# Reading an antibody interface with RsfS

Our target is the bacterial ribosomal silencing factor RsfS: MTSLELAQKAAAILDNKKADELKVLGIRELSVLADYFVLATGTSSTHVKALADELEFQLKETGTMPDHVEGYRSNSWILLDYGHVVIHVFTAEARRFYDLDRLWQDAENIELNFLSKAE

Our starting antibody Fv, numbered sequentially along each chain: VH: EVQLVQSGAEVKKPGESLKISCKGSGYTFTDFQIGWVRQMPGKGLEWMGIIDPSDSLIRYSPSFQGQVTISADKSITTAYLQWSSLKASDTAMYYCARFPFTIRQAGSLLWGQGTLVTVSS VL: DIVMTQTPLSSPVTLGQPASISCRSSQSLFLSETTSILSWLQQRPGQPPRLLIYEASNRASGVPDRFSGSGAGTDFTLKISRVEAEDVGVYYCMQDTPNPITFGGGTKVEIK

Every structure here, and every gain, loss or tie, is a computed estimate rather than a measurement.

## Light CDR1 and the target's aromatic patch

We begin with light L31D+E33F. Light L31 rests against target F37, while light E33 hydrogen-bonds to target S74 and lies against target W77 and Y98. The mutant complex is likely far looser than that of the starting design, which remains our incumbent, the best so far. No reliable pose emerges, so contacts cannot explain the loss or tell us which edit causes it.

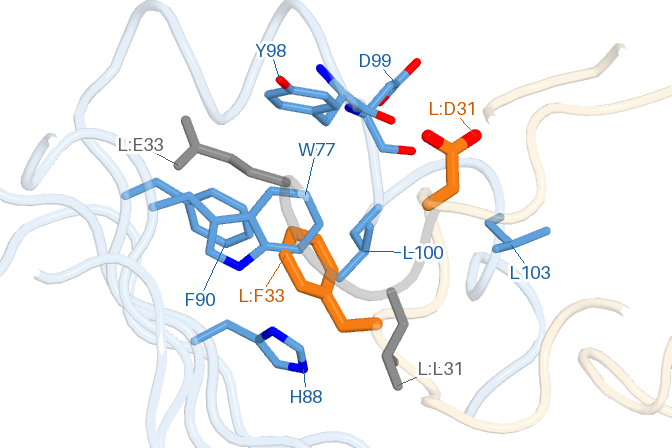
Light L31D+E33F is laid onto the starting pose near target W77, H88 and Y98, with old side chains gray, new ones orange and target residues blue. In every panel, a dashed line is a polar contact in that particular model; the text follows the consensus of the predictions, so the two can differ.

Next comes light F30M, replacing a ring that sits against target W77 and Y98. Predicted association is on par with the incumbent, so we keep phenylalanine. Methionine reaches the same partners, which suggests that a flexible hydrophobic side chain can stand in for the ring here.

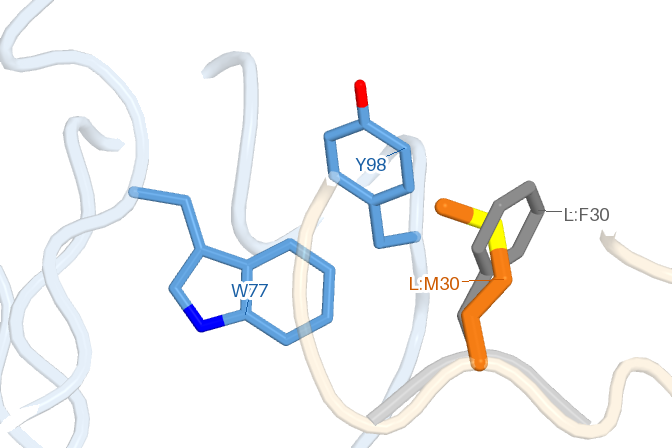
Light F30M is shown with target W77 and Y98.

## Around the target loop from R28 to A34

Now take heavy L57F+F101S. Heavy L57 touches target R28, and heavy F101 leans on target H84. Next to the incumbent, this mutant is predicted to bind far better, and we carry both edits forward. Heavy F57 covers target E29 as well as R28, while heavy S101 only grazes the target. The broader ring may fit the loop better, or removing bulk from heavy CDR3 may help it settle; we cannot divide the credit.

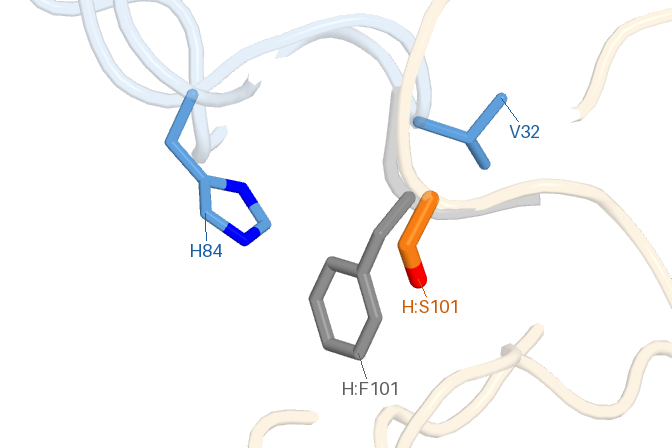
Heavy F101S is shown with target V32 and H84.

Consider heavy F99Y + light L31D. Heavy F99 only brushes target V32, and light L31 now just skims target F37, W77, L79 and H88. The result is parity in predicted affinity, and neither edit stays. The tyrosine finds no lasting contact, and the aspartate remains peripheral, which may explain the tie. This also casts suspicion on light E33F, or its pairing with aspartate, in our first mutant, although the backgrounds differ.

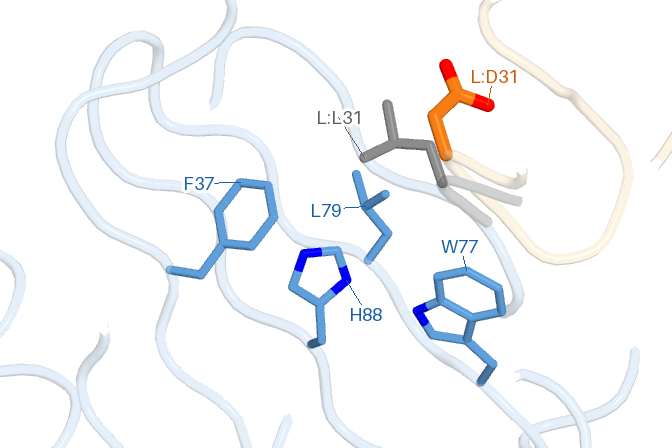
Light L31D appears beside target F37, W77, L79 and H88.

With light N99I, we replace a residue that touches target L30 and shares a backbone-to-backbone hydrogen bond with it. The complex is likely tighter, and this mutant becomes the incumbent. Isoleucine preserves that bond and extends its packing to target S31 and V32, while heavy I50 also meets target V32. A branched hydrophobic side chain plausibly suits the leucine and valine of this loop.

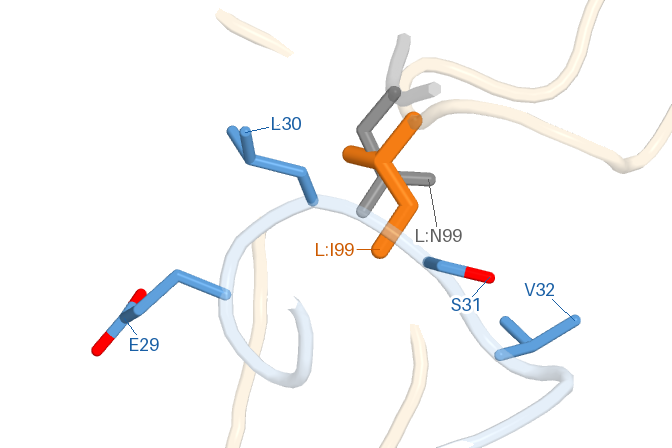
Light N99I is shown along target E29, L30, S31 and V32.

Heavy R59E reverses a charge. The arginine hydrogen-bonds to the backbone of target R28 and S31 and lies against target E29. Predicted association is strongly disfavored relative to the incumbent, so arginine stays. Glutamate loses those bonds and hardly reaches target E29. It cannot donate hydrogen bonds to backbone carbonyls, and repulsion from that nearby acid probably adds to the cost.

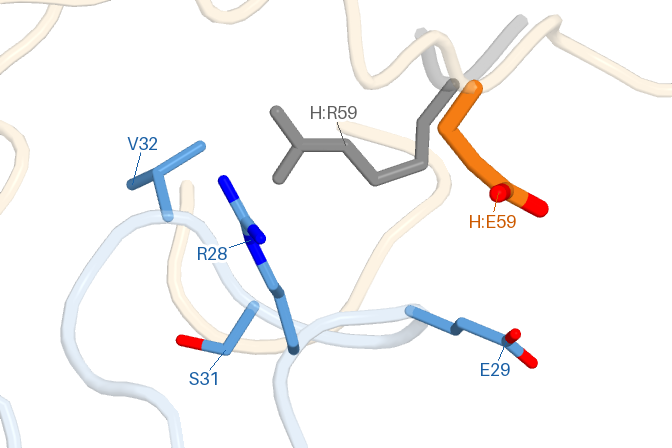
Heavy R59E appears with target R28, E29, S31 and V32.

## Heavy CDR3 and the rim of the site

Our next mutant is heavy P100Y + light S32H. The proline contacts target L33; the serine hydrogen-bonds to target E70 and touches target L79. It is predicted to bind about as well as the incumbent, which we retain. Tyrosine adds target V32, and histidine keeps the serine's partners while bonding to the backbone of target W77. But heavy Q33 and R59 lose bonds to the backbone of target V32 and S31, respectively, so gains and losses may cancel.

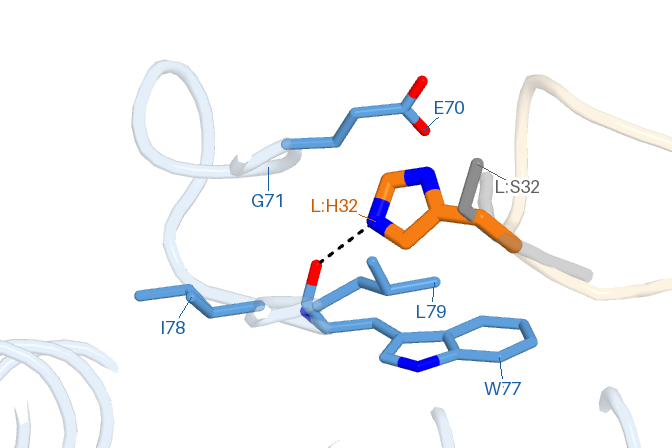
Light S32H is shown with target E70, W77 and L79.

Heavy S101Y puts a ring where serine only skirts target V32, L33, A34 and H84. Predicted affinity is about level, and serine stays. Tyrosine hydrogen-bonds to target R28 and meets target H84, while heavy T102 loses its own contact with that histidine, perhaps an even trade. Since a ring is tolerated here, simple relief of bulk looks less convincing as the reason for our earlier gain.

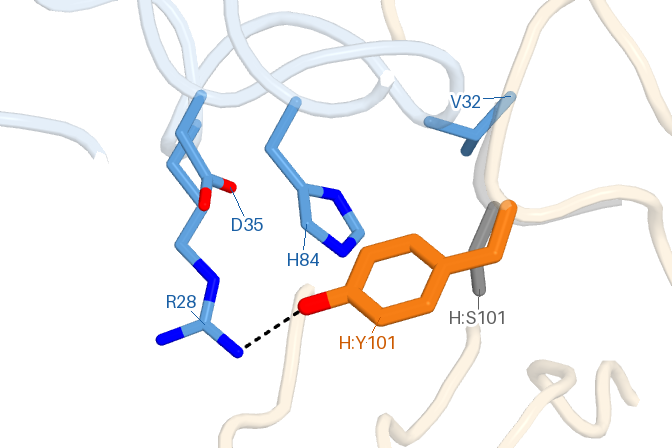
Heavy S101Y appears among target R28, V32, D35 and H84.

## Polar contacts at target R28, D67 and E70

Heavy D55N turns an acid, salt-bridged to target R28, into an amide. The complex is likely looser than the incumbent's, so we keep aspartate. Asparagine makes only glancing contact, and the bridge from heavy D52 to the same arginine disappears too. Because the shape changes so little, we can infer that the charge helps hold target R28 where both aspartates reach it.

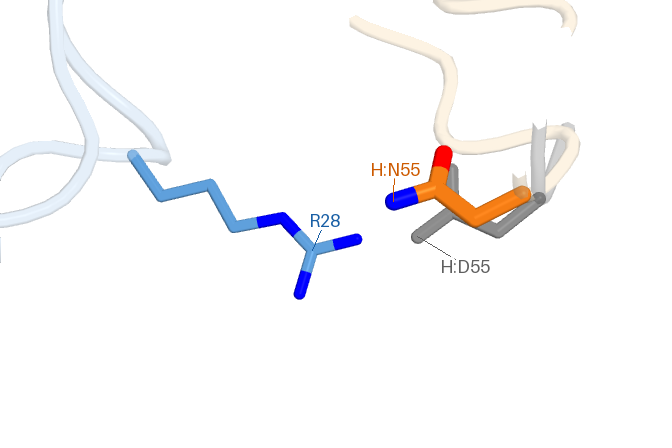
Heavy D55N is shown beside target R28.

Now consider heavy D55L+R104K, where the old residues form salt bridges with target R28 and D67, respectively. Modelled association is disfavored relative to the incumbent, and both edits are dropped. Target R28 again loses its bridges to heavy D52 and D55. Lysine still touches target D67 but no longer bridges to it, possibly for lack of arginine's reach. Losing the aspartate could suffice to explain the result, so lysine's own cost is unknown.

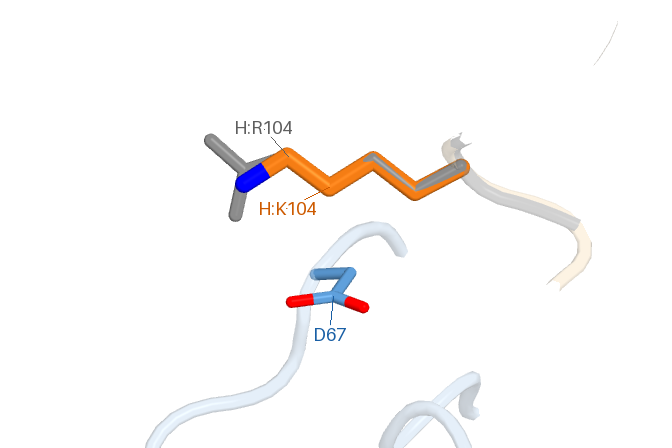
Heavy R104K is shown beside target D67.

In heavy R59N + light E33D, we shorten both the arginine bonded to the backbone of target R28 and S31 and the glutamate contacting target S74, W77 and Y98. Next to the incumbent, this mutant is expected to bind worse, and we set it aside. Asparagine retains only the bond to target R28, and aspartate only the contact with target Y98. Lost reach is a plausible cause at either position.

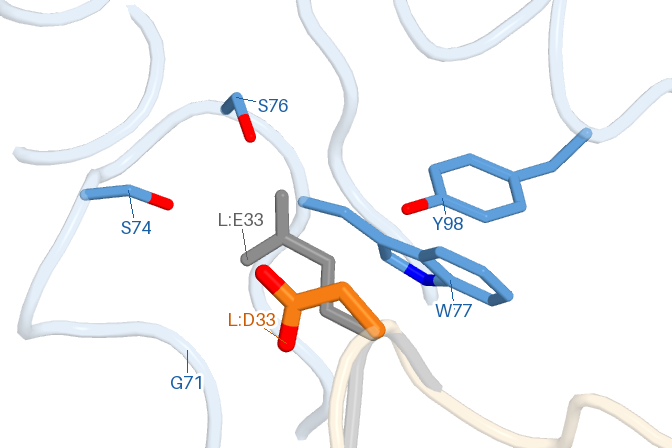
Light E33D appears with target S74, S76, W77 and Y98.

Light S32W enlarges the serine that hydrogen-bonds to target E70 and touches target L79. We get a loss in predicted affinity, so serine remains. Tryptophan spreads over target H68, E70, W77 and L79, but light positions 32, 34 and 35 all lose their hydrogen bonds to target E70. The extra packing apparently cannot replace that network, which survived in the histidine-bearing mutant.

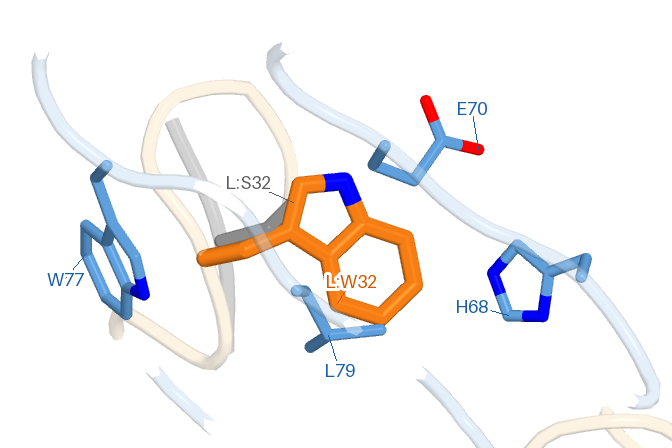
Light S32W is shown with target H68, E70, W77 and L79.

## Light CDR3 between the target's loop and helix

Light P98K replaces a proline resting on target W104. The complex is likely tighter, and this mutant takes over as incumbent. Lysine keeps that contact and adds a hydrogen bond to the backbone of target L103. Its construction probably suits this helical patch: a long hydrocarbon stem can lie along the ring while the amine reaches a carbonyl.

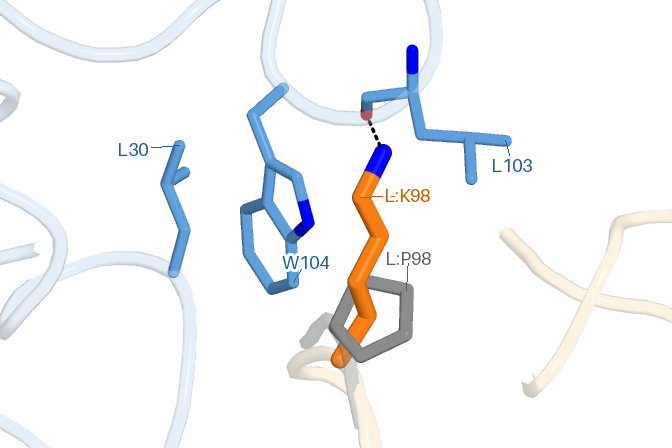
Light P98K appears with target L30, L103 and W104.

Next is light L31Q+I99W. Light L31 now touches target L79, while light I99 lies along target L30, S31 and V32. Predicted association is strongly disfavored, and the incumbent stands. Glutamine makes only faint contacts. Tryptophan keeps isoleucine's partners and bonds to the backbone of target R28, yet heavy Q33, I50 and R59 each lose an interaction with that loop. Crowding is possible, but this pair alone cannot separate the edits.

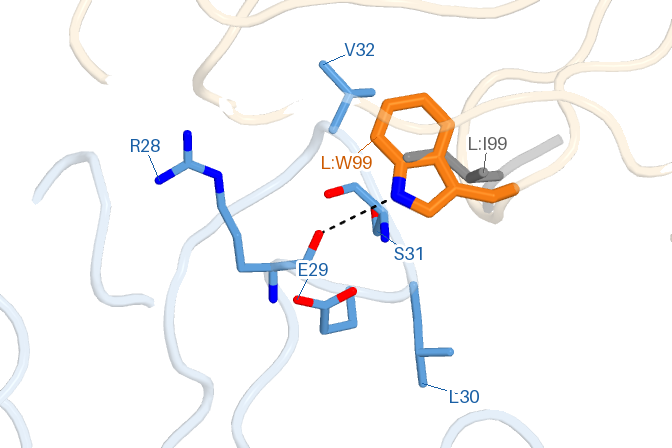
Light I99W is shown along target R28 through V32.

Take heavy I103W + light I99L. The heavy isoleucine sits against target H68, D81 and V86, and the light one against target L30, S31 and V32. This mutant is predicted to bind worse than the incumbent, so neither edit is kept. Tryptophan trades target V86 for E70 and L79, and leucine lets go of target V32. Either position may prefer isoleucine's shape.

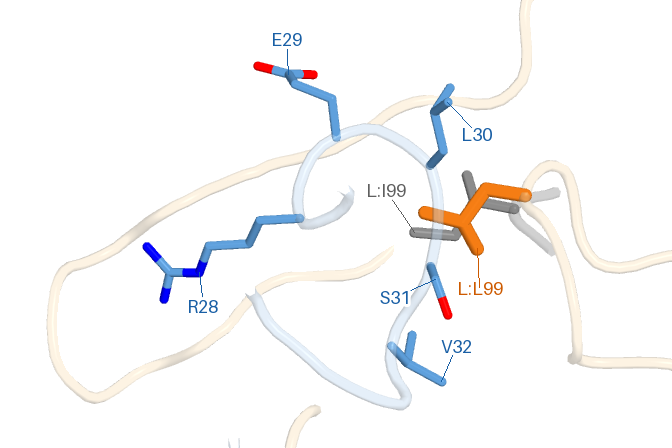
Light I99L is shown along target R28 through V32.

Light I99W on its own again replaces the isoleucine lying along target L30, S31 and V32. Predicted affinity falls, and isoleucine stays. Tryptophan again bonds to the backbone of target R28, and again heavy Q33 and I50 lose their hold on target V32, and heavy R59 its packing on target E29. The large ring seems to gain its bond at its neighbors' expense. The loss was larger with light L31Q, suggesting that glutamine carried a cost in that pairing.

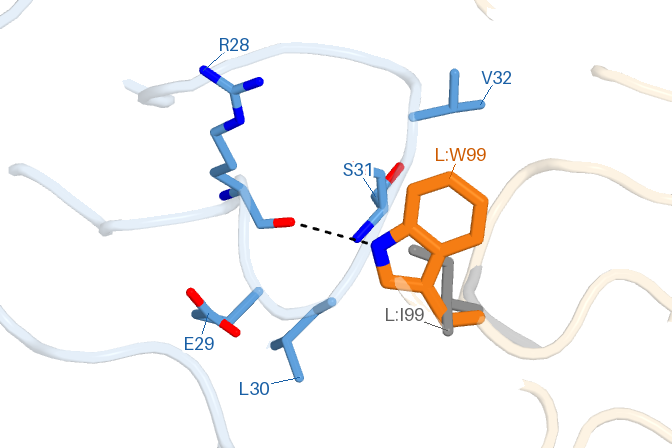
Light I99W appears with target R28, E29, L30, S31 and V32.

## What RsfS wants from a binder

The best design of the series carries heavy L57F+F101S and light P98K+N99I. Its modelled interface is confident, and it is predicted to bind far better than the start.

Its sequence: VH: EVQLVQSGAEVKKPGESLKISCKGSGYTFTDFQIGWVRQMPGKGLEWMGIIDPSDSFIRYSPSFQGQVTISADKSITTAYLQWSSLKASDTAMYYCARFPSTIRQAGSLLWGQGTLVTVSS VL: DIVMTQTPLSSPVTLGQPASISCRSSQSLFLSETTSILSWLQQRPGQPPRLLIYEASNRASGVPDRFSGSGAGTDFTLKISRVEAEDVGVYYCMQDTKIPITFGGGTKVEIK

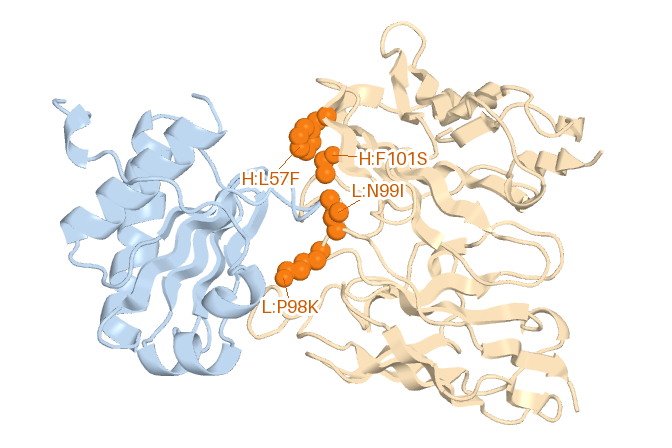
The whole final complex shows the target in pale blue, the binder in pale orange and the side chains that differ from the start as orange spheres.

The predictions favor a grip on the target loop from R28 to V32 that uses both chains. That means aspartates at heavy 52 and 55 for target R28, arginine at heavy 59 beside target E29, and a compact, branched isoleucine at light 99. Phenylalanine at heavy 57 and serine at heavy 101 are favored as a pair, though tyrosine does as well at the latter.

Around that loop, the predictions favor lysine at light 98 for target L103 and W104, and hydrogen-bonding residues at light 32, 34 and 35 for target E70. Light 30 accepts phenylalanine or methionine. Heavy I103, heavy R104 and light E33 look worth keeping, though they were only changed alongside other edits.

The predictions argue against removing the charge at heavy 55, putting an acid at heavy 59, or placing tryptophan at light 32 or 99. On this surface, a new contact is most likely to help when the neighboring hydrogen bonds and salt bridges survive it.